Substitutions in a minibinder against Mytilus apolipoprotein D

The surface to be covered on Mytilus apolipoprotein D consists mostly of strands and loops. It takes in the extended N-terminal stretch and several later segments, where aromatic and aliphatic side chains lie among serines and threonines.

Target sequence: MVYSNTYSLLCVLSLIGSSYSQVISKGKCPDVKVVSDFKLPSYLGDWYEIYKFKADFENGQSCIHANYQKKANGHIQVYNRGQTADGKITSAIGDGYNPDPNEPAKLAIKFSPIAPYGKYWVLDTDYTSYSLVYSCTDLFSVTHVEFAWILSRQRTLDAAISSRLFNIMKSYNIDTSNFSSENQTDCKNLF

Starting binder, 64 residues: MRTADRSLDVDGIHYDLTIVFDDDDPSKAAVLYSARDADGNALSMMFEAPASVDGDTVTVRLDF

The two are predicted to dock like this:
């Protein structure tokens, strides 16, 4: 089945004013090592966001949670939920898969049927407590944009674990000062 | 490196845009964008589109 949703929006944008919303750095994306022998079945289930780099698509949310379940076609059902400042529940139902079987920890994820896939690279996980996820895209020859998440199976994470994951990122020269903590308190939804 | 943030709403879809200017070619930029619906649900992750710069104007085509 072919579904075309090629909606093109031509935008003419004024250059008056400036601000910063995404983590954008000089240089090319770092060469990062992902989990060896990644075991997707052990990675499925619930993950809570504990730390992240700024991501506009999660802006203004708290209690951010992802659920991953296997689909009959071998893909991953992605069910993300969060909470707005006024207590409203957000949700996105998407899809994930592994585009290169030789790189099983390099997943691709989308939040809706019509969106393109984005990168989801698992740098480290023990499957039962934590995950370190990275996404990096080169812009031009000397600039990149990056996202990072530290996920936990619980709404909290042992500080020794988060410290070790920060050190993994530092070993790649990724600026860990861009991590901010995600609010996992006073959550109205039961994920 | 120079950036600018913009947003727009088209047909109930909210787009967040970050314009990243090429330090080496003043006629070039990239636009990083993401989309959310009217209820705040994420419709996409961050994606990029090439853009052109002419004076104070940036032109980009966003595809879905």
């Amino acid at each position: 089945m072919v579904y075309s949703n090629t909606y093109s929006l031509l935008c003419v944008l004024s250059l008056i004013g400036s601000s910063y919303s995404q983590v954008i750095s000089k240089g090319k994306c770092p060469d990062v090592k992902v989990v060896s022998d990644f075991k997707l079945p052990s990675y499925l289930g619930d993950w809570y966001e504990i730390y992240k780099f700024k991501a506009d698509f999660e802006n203004g949310q708290s209690c951010i949670h992802a659920n991953y379940q296997k689909k009959a076609n071998g893909h991953i059902q992605v069910y993300n939920r969060g909470q707005t400042a006024d207590g409203k529940i957000t949700s996105a139902i998407g899809d994930g898969y592994n585009p290169d079987p030789n790189e099983p920890a390099k997943l691709a994820i989308k939040f809706s049927p019509i969106a393109p896939y984005g990168k989801y690279w698992v740098l480290d996980t023990d499957y039962t407590s934590y995950s370190l996820v990275y996404s990096c895209t080169d812009l031009f020859s000397v600039t990149h944009v990056e996202f990072a998440w530290i996920l936990s199976r619980q709404r909290t994470l042992d500080a020794a674990i988060s410290s070790r994951l920060f050190n993994i990122m530092k070993s790649y020269n990724i600026d860990t000062s861009n991590f901010s903590s995600e609010n996992q308190t006073d959550c109205k939804n039961l994920f | 490196m120079r950036t600018a943030d913009r947003s727009l709403d088209v047909d109930g879809i909210h787009y967040d845009l970050t314009i990243v200017f090429d330090d080496d070619d003043p006629s070039k930029a990239a636009v990083l964008y993401s989309a959310r619906d009217a209820d705040g649900n994420a419709l996409s992750m961050m994606f990029e589109a090439p853009a052109s710069v002419d004076g104070d104007t940036v032109t980009v085509r966003l595809d879905f």

All structures and binding effects here are computed, and only experiments could confirm them. Each variant is made from the running best, initially the starting binder, which has no reliably predicted position on the target. Substitutions always refer to the binder.

1. What does Leu62Ala do in the binder's fifth strand? Prediction: it is neutral for binding, and the running best stays. Alanine removes most of a hydrophobic side chain, but neither version can be placed reliably on the target, so we cannot tell whether any contact is lost.

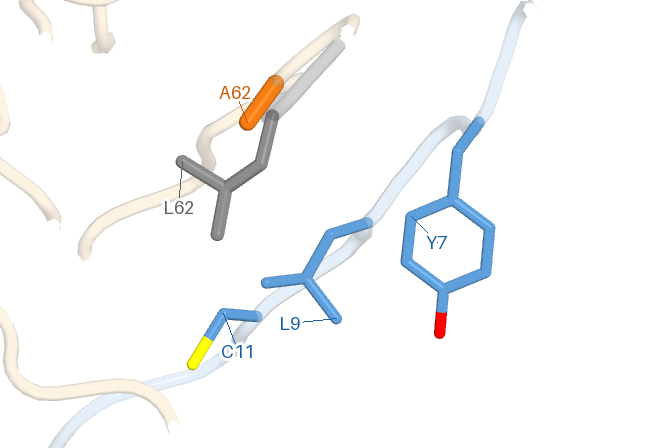
Leu62Ala is shown with the old side chain gray, the new one orange, and target Tyr7, Leu9 and Cys11 blue. Throughout, dashed lines are the polar contacts of just the one model drawn; a bond that most other predictions lack is treated as absent in the text.

2. How about Phe21Ile + Leu32Asn + Val60Leu, in the second, third and fifth strands? Prediction: the combination impairs binding and is dropped. Asparagine is more polar than leucine and less suited to a strand, which may matter, but there are no trustworthy contacts to distinguish the substitutions.

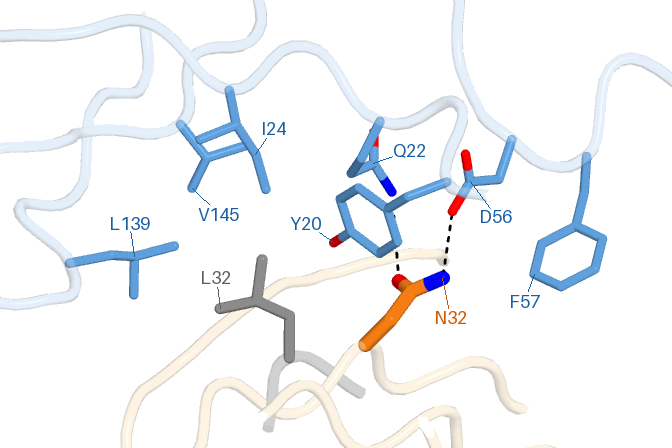
Leu32Asn is shown with target residues including Gln22, Ile24, Leu139 and Val145.

3. What follows from Arg6Tyr + Val20Ala + Leu62Ser, in the first, second and fifth strands? Prediction: the set is deleterious and is not kept. It removes a positive charge and shrinks two hydrophobic side chains. The binder's placement remains uncertain, and so does the cause.

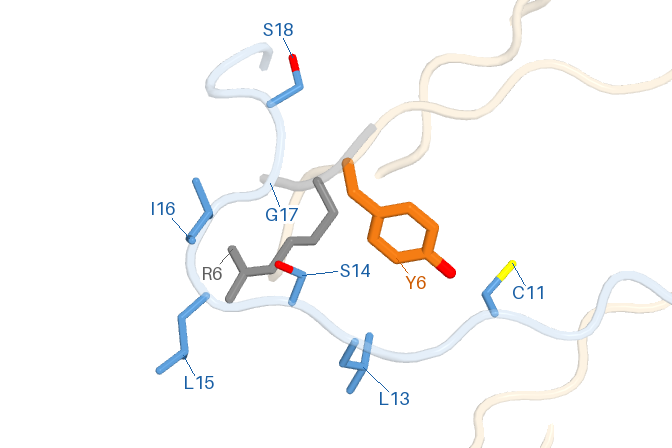
Arg6Tyr appears with target Cys11 and Leu13 through Ser18.

4. Does Asp39Ile, in a loop, help or hurt? Prediction: it impairs binding, so Asp39 stays. Aspartate often suits turns better than the branched, hydrophobic isoleucine, although no dependable interface is available to support that explanation.

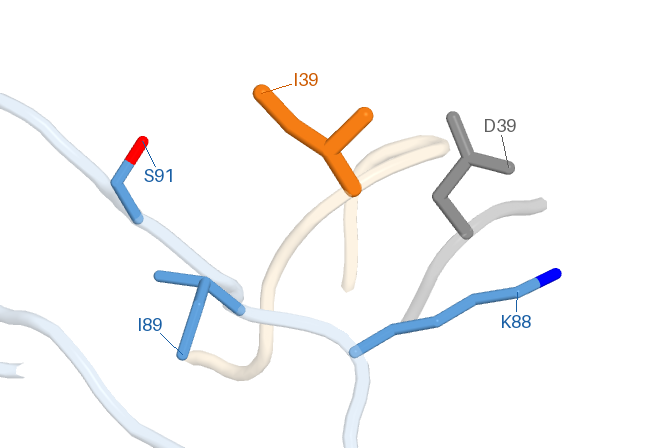
Asp39Ile is drawn with target Lys88, Ile89 and Ser91.

5. What should we expect of Leu32Asp + Ser44Asp + Leu62Phe? Prediction: together they are deleterious, and the starting binder is retained. Acids enter the third strand and a loop, while the fifth strand gains an aromatic ring. Charging a hydrophobic strand position could be costly, but the complex is too uncertain to assign blame.

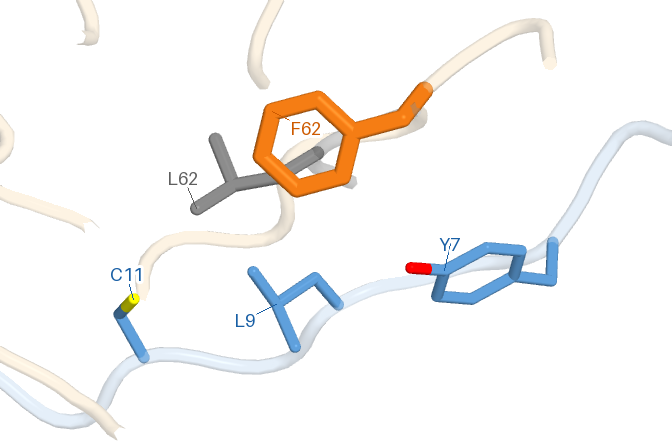
Leu62Phe is shown with target Tyr7, Leu9 and Cys11.

6. Does the loop substitution Met45Ile make a difference? Prediction: binding is essentially unchanged, and Met45 stays. A flexible hydrophobic side chain becomes a stiffer, branched one, and neither gives the binder a definite place on the target.

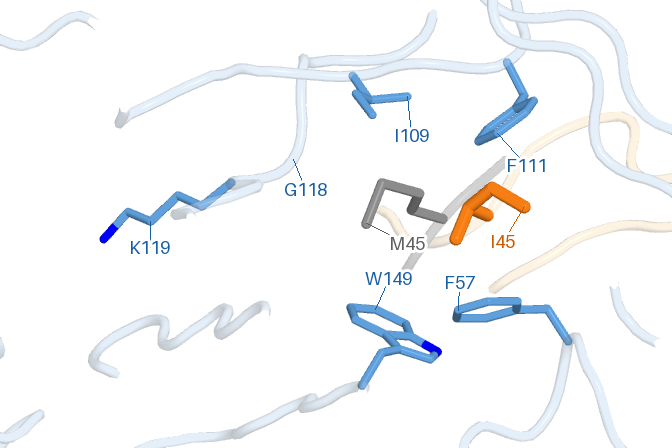
Met45Ile appears with target residues including Phe57, Ile109, Phe111 and Trp149.

7. And Asp16Asn, in the second strand? Prediction: it is neutral and is not adopted. The amide keeps roughly the shape of aspartate without its charge, and the binder's position is as unresolved as before.

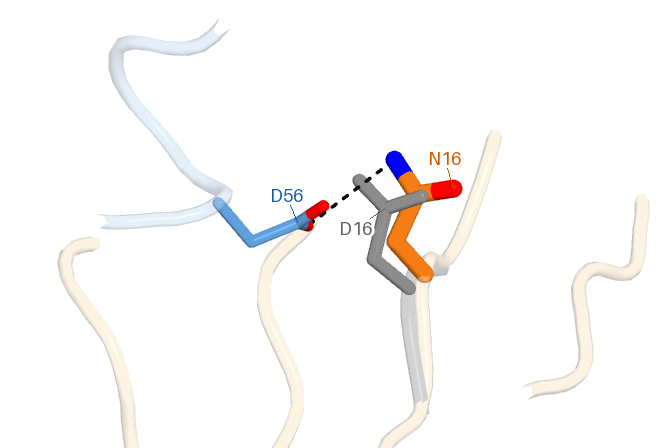
Asp16Asn is shown with target Asp56.

8. What happens with Thr3Val, in the first strand? Prediction: it improves binding and becomes the running best. The binder now has a credible position, with Val3 resting against target Gly17 and Ser18. Valine keeps threonine's branched shape but exchanges a hydroxyl for a methyl group, so it plausibly preserves the strand while being easier to bury against this target loop.

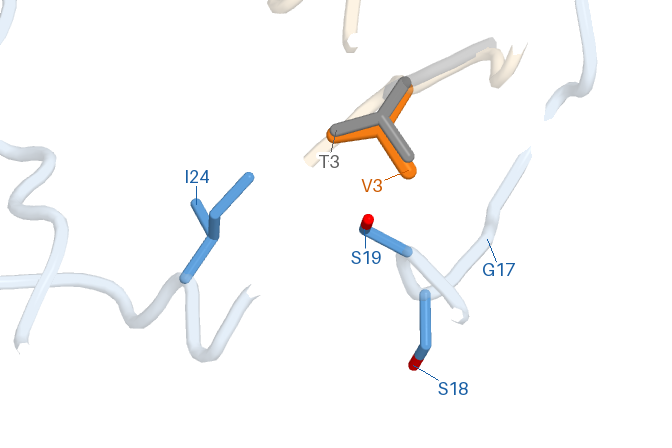
Thr3Val is shown with target Gly17, Ser18, Ser19 and Ile24, the old binder superimposed on the new pose.

9. How does Met45Gln + Val58Arg fare? Prediction: it strongly impairs binding and is discarded. In the running best, binder Met45 lies against target Phe57, Ile109 and Phe111. Binder Val58, in the fifth strand, contacts target Cys11 and forms a backbone hydrogen bond with target Leu9. The variant loses its defined placement altogether. Both substitutions put polar groups at hydrophobic contacts, so this comparison leaves either one a suspect.

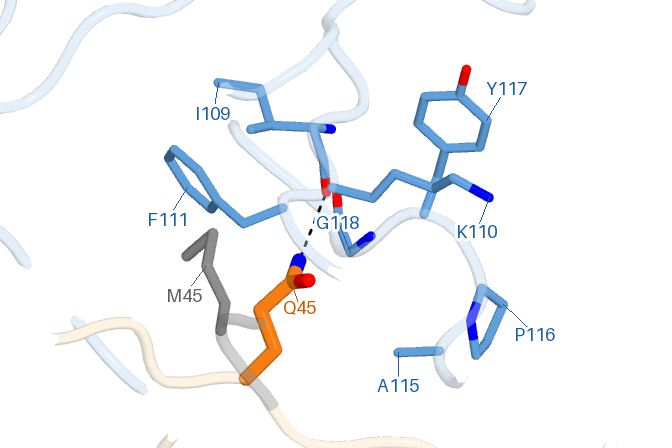
Met45Gln is drawn with target residues including Ile109, Phe111, Ala115 and Pro116.

10. What about Leu43Met, in a loop? Prediction: it is deleterious, so Leu43 stays. Leucine only grazes target Phe111 and Ser112, yet with methionine the binder can no longer be positioned reliably. Such marginal contacts do not explain the result.

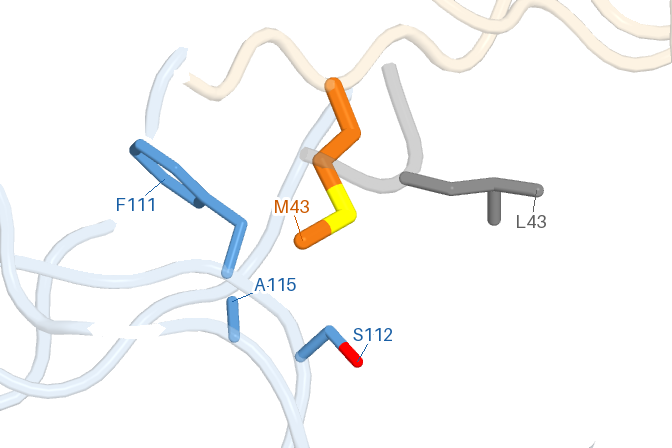
Leu43Met appears with target Phe111, Ser112 and Ala115, the variant superimposed on the earlier design's pose.

11. What comes of changing the loop neighbours together, Ser44Val + Met45Gln? Prediction: the pair greatly improves binding and gives the new running best. Binder Ser44 only brushes target Phe57 and Phe111, whereas Val44 settles against target Ser112. Binder Gln45 retains methionine's contacts with target Phe57 and Phe111, though not Ile109. Farther away, binder Met1 meets target Thr143, binder Thr18 meets target Gln22, and binder Val3 gains a backbone hydrogen bond with target Ile16. This suggests that the whole binder seats better, though neither substitution can take sole credit. Since glutamine is acceptable here, Val58Arg becomes the likelier problem in variant 9.

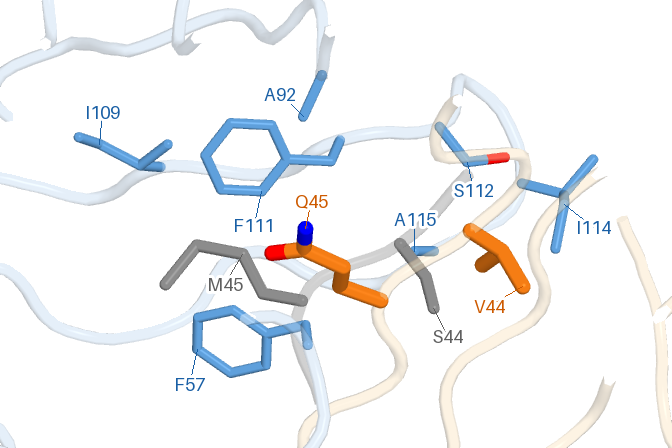
Ser44Val + Met45Gln is shown with target residues including Phe57, Ile109, Phe111 and Ser112.

12. Where does Ala29Val + Tyr33Trp + Leu62Lys lead? Prediction: it is strongly deleterious, and the running best stands. In the third strand, Val29 skims target Phe140 just as alanine does, while Trp33 loses tyrosine's faint contact with target Asp56. Binder Lys62 keeps the backbone hydrogen bond to target Asn5 and the contact with target Tyr7. Elsewhere, hydrogen bonds from binder Val3 and Arg6 to the backbone of target Ile16 and Leu10 disappear, and binder Leu8 parts from target Leu9. Binder Asp16 also approaches the like-charged target Asp56. These costs probably outweigh new contacts with target Leu13 and Leu139, but cannot be traced to one substitution.

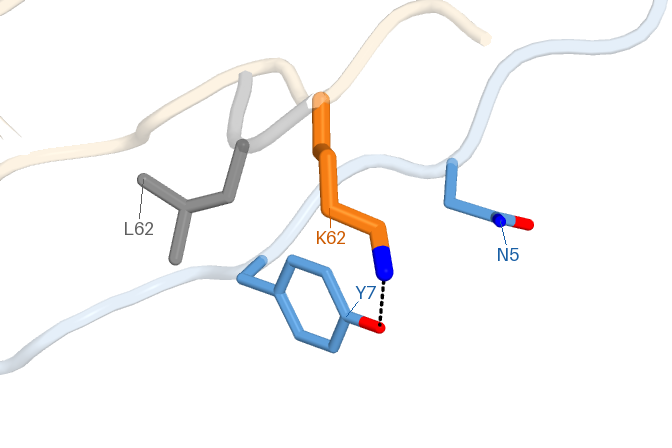
Leu62Lys is drawn with target Asn5 and Tyr7, the old binder superimposed on the new pose.

13. What does the charge reversal Arg61Glu do in the fifth strand? Prediction: it impairs binding severely and is rejected. Arginine lightly touches target Ser4, Asn5 and Thr6, whereas glutamate lies against Ser4 and hydrogen-bonds to it. Meanwhile binder Val3 loses its backbone bond with target Ile16 and trades target Ser18 and Ser19 for Tyr20, and binder Asp5 gains hydrogen bonds to target Ser21. The local gain may therefore come at the price of a less favorable arrangement around the first strand.

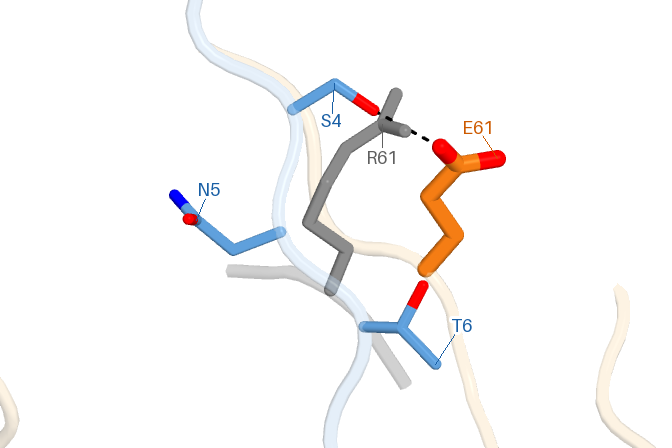
Arg61Glu appears with target Ser4, Asn5 and Thr6.

14. What is the effect of Ala4Glu + Ala30Val + Glu48Ile, in the first, third and fourth strands? Prediction: the set is beneficial and becomes the running best. Binder Val30 keeps alanine's contact with target Phe140 and also reaches Leu139. Binder Ile48 replaces an acid beside that same leucine and adds target Thr137. Binder position 4 exchanges a glancing contact with target Ser14 for a fuller one with Cys11. Binder Arg2, Ile13 and Val20 pick up target Leu13, Tyr3 and Phe140 respectively, while binder Asp24 loses its hydrogen bond to target Ser141. Better nonpolar coverage of target Leu139 and Phe140 is a reasonable explanation, although no substitution is tested alone.

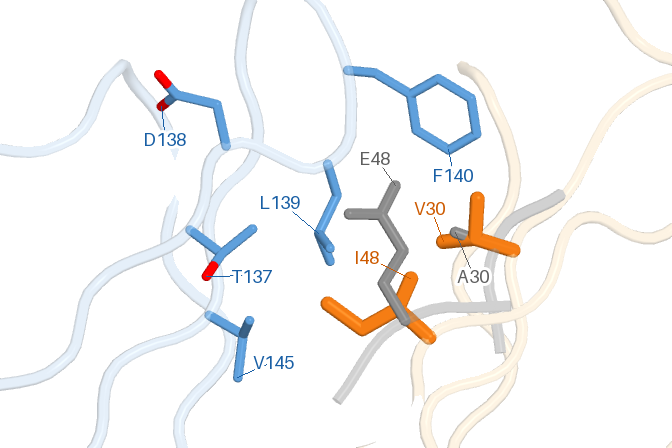
Ala30Val + Glu48Ile is shown with target Thr137, Asp138, Leu139, Phe140 and Val145.

15. How does the binder respond to Ala42Thr + Asp63Pro + Phe64Glu, in a loop and the fifth strand? Prediction: the combination impairs binding and is not carried forward. Binder Thr42 preserves the backbone bond with target Ser91 and the contact with target Ala92. Binder Pro63 gives up aspartate's hydrogen bond to target Ser4 and meets target Ile114 instead. Binder Glu64 keeps the backbone bond and contact with target Tyr3, adding a hydrogen bond to target Asn5. Binder Leu17 gains target Leu9, but binder Ile13, Val44 and Phe47 lose target Tyr3, Ser112 and Ile114 respectively. Proline's poor fit in strands and the missing aromatic ring could both contribute.

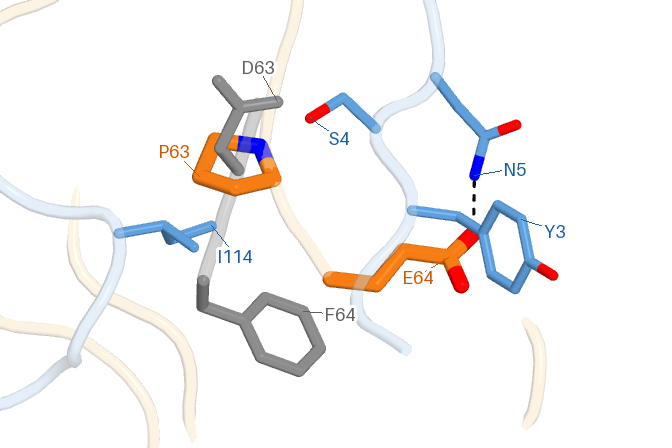
Asp63Pro + Phe64Glu is drawn with target Tyr3, Ser4, Asn5 and Ile114, the old binder superimposed on the new pose.

The best design overall is variant 14, which carries Thr3Val + Ala4Glu + Ala30Val + Ser44Val + Met45Gln + Glu48Ile. It is predicted to bind far better than the starting binder, and its interface is modelled with confidence.

Final sequence: MRVEDRSLDVDGIHYDLTIVFDDDDPSKAVVLYSARDADGNALVQMFIAPASVDGDTVTVRLDF

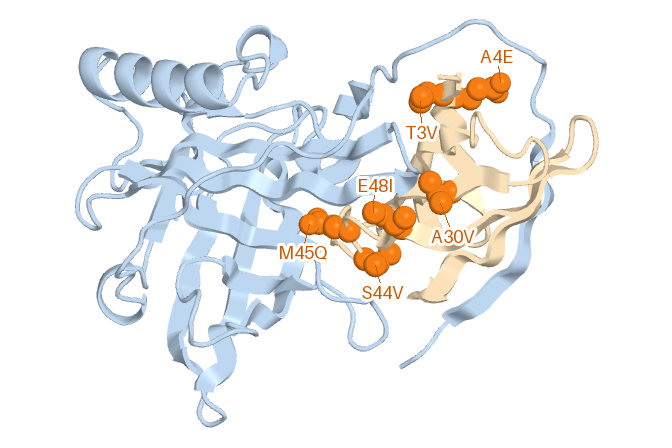
The whole final complex is shown with the target pale blue, the binder pale orange, and side chains that differ from the start as orange spheres.

So what does this target want from a binder? The predictions favor a strand running antiparallel to its N-terminal stretch, with the backbones of binder Asp56, Val58, Val60, Leu62 and Phe64 bonded to target Cys11, Leu9, Tyr7, Asn5 and Tyr3 respectively. They also favor valine at binder position 3, the only gain isolated to a single substitution.

Elsewhere, the favored design covers the region around target Leu139 and Phe140 with branched hydrophobic side chains at binder positions 20, 30 and 48. Its loop keeps Leu43 and presents Val44 and Gln45 to target Ser112, Phe57 and Phe111. Alongside them, the large nonpolar binder residues Met46 and Phe47 meet, respectively, the target aromatics Phe57, Phe147 and Trp149 and the target loop from Ile114 to Pro116.

The predictions disfavor methionine at binder position 43, glutamate at 61 and, in the starting binder, isoleucine at 39. With less certainty, since these come in combinations, they also argue against charged side chains at 58, 62 or 64 and proline at 63. A new hydrogen bond is best judged together with what happens across the rest of the interface.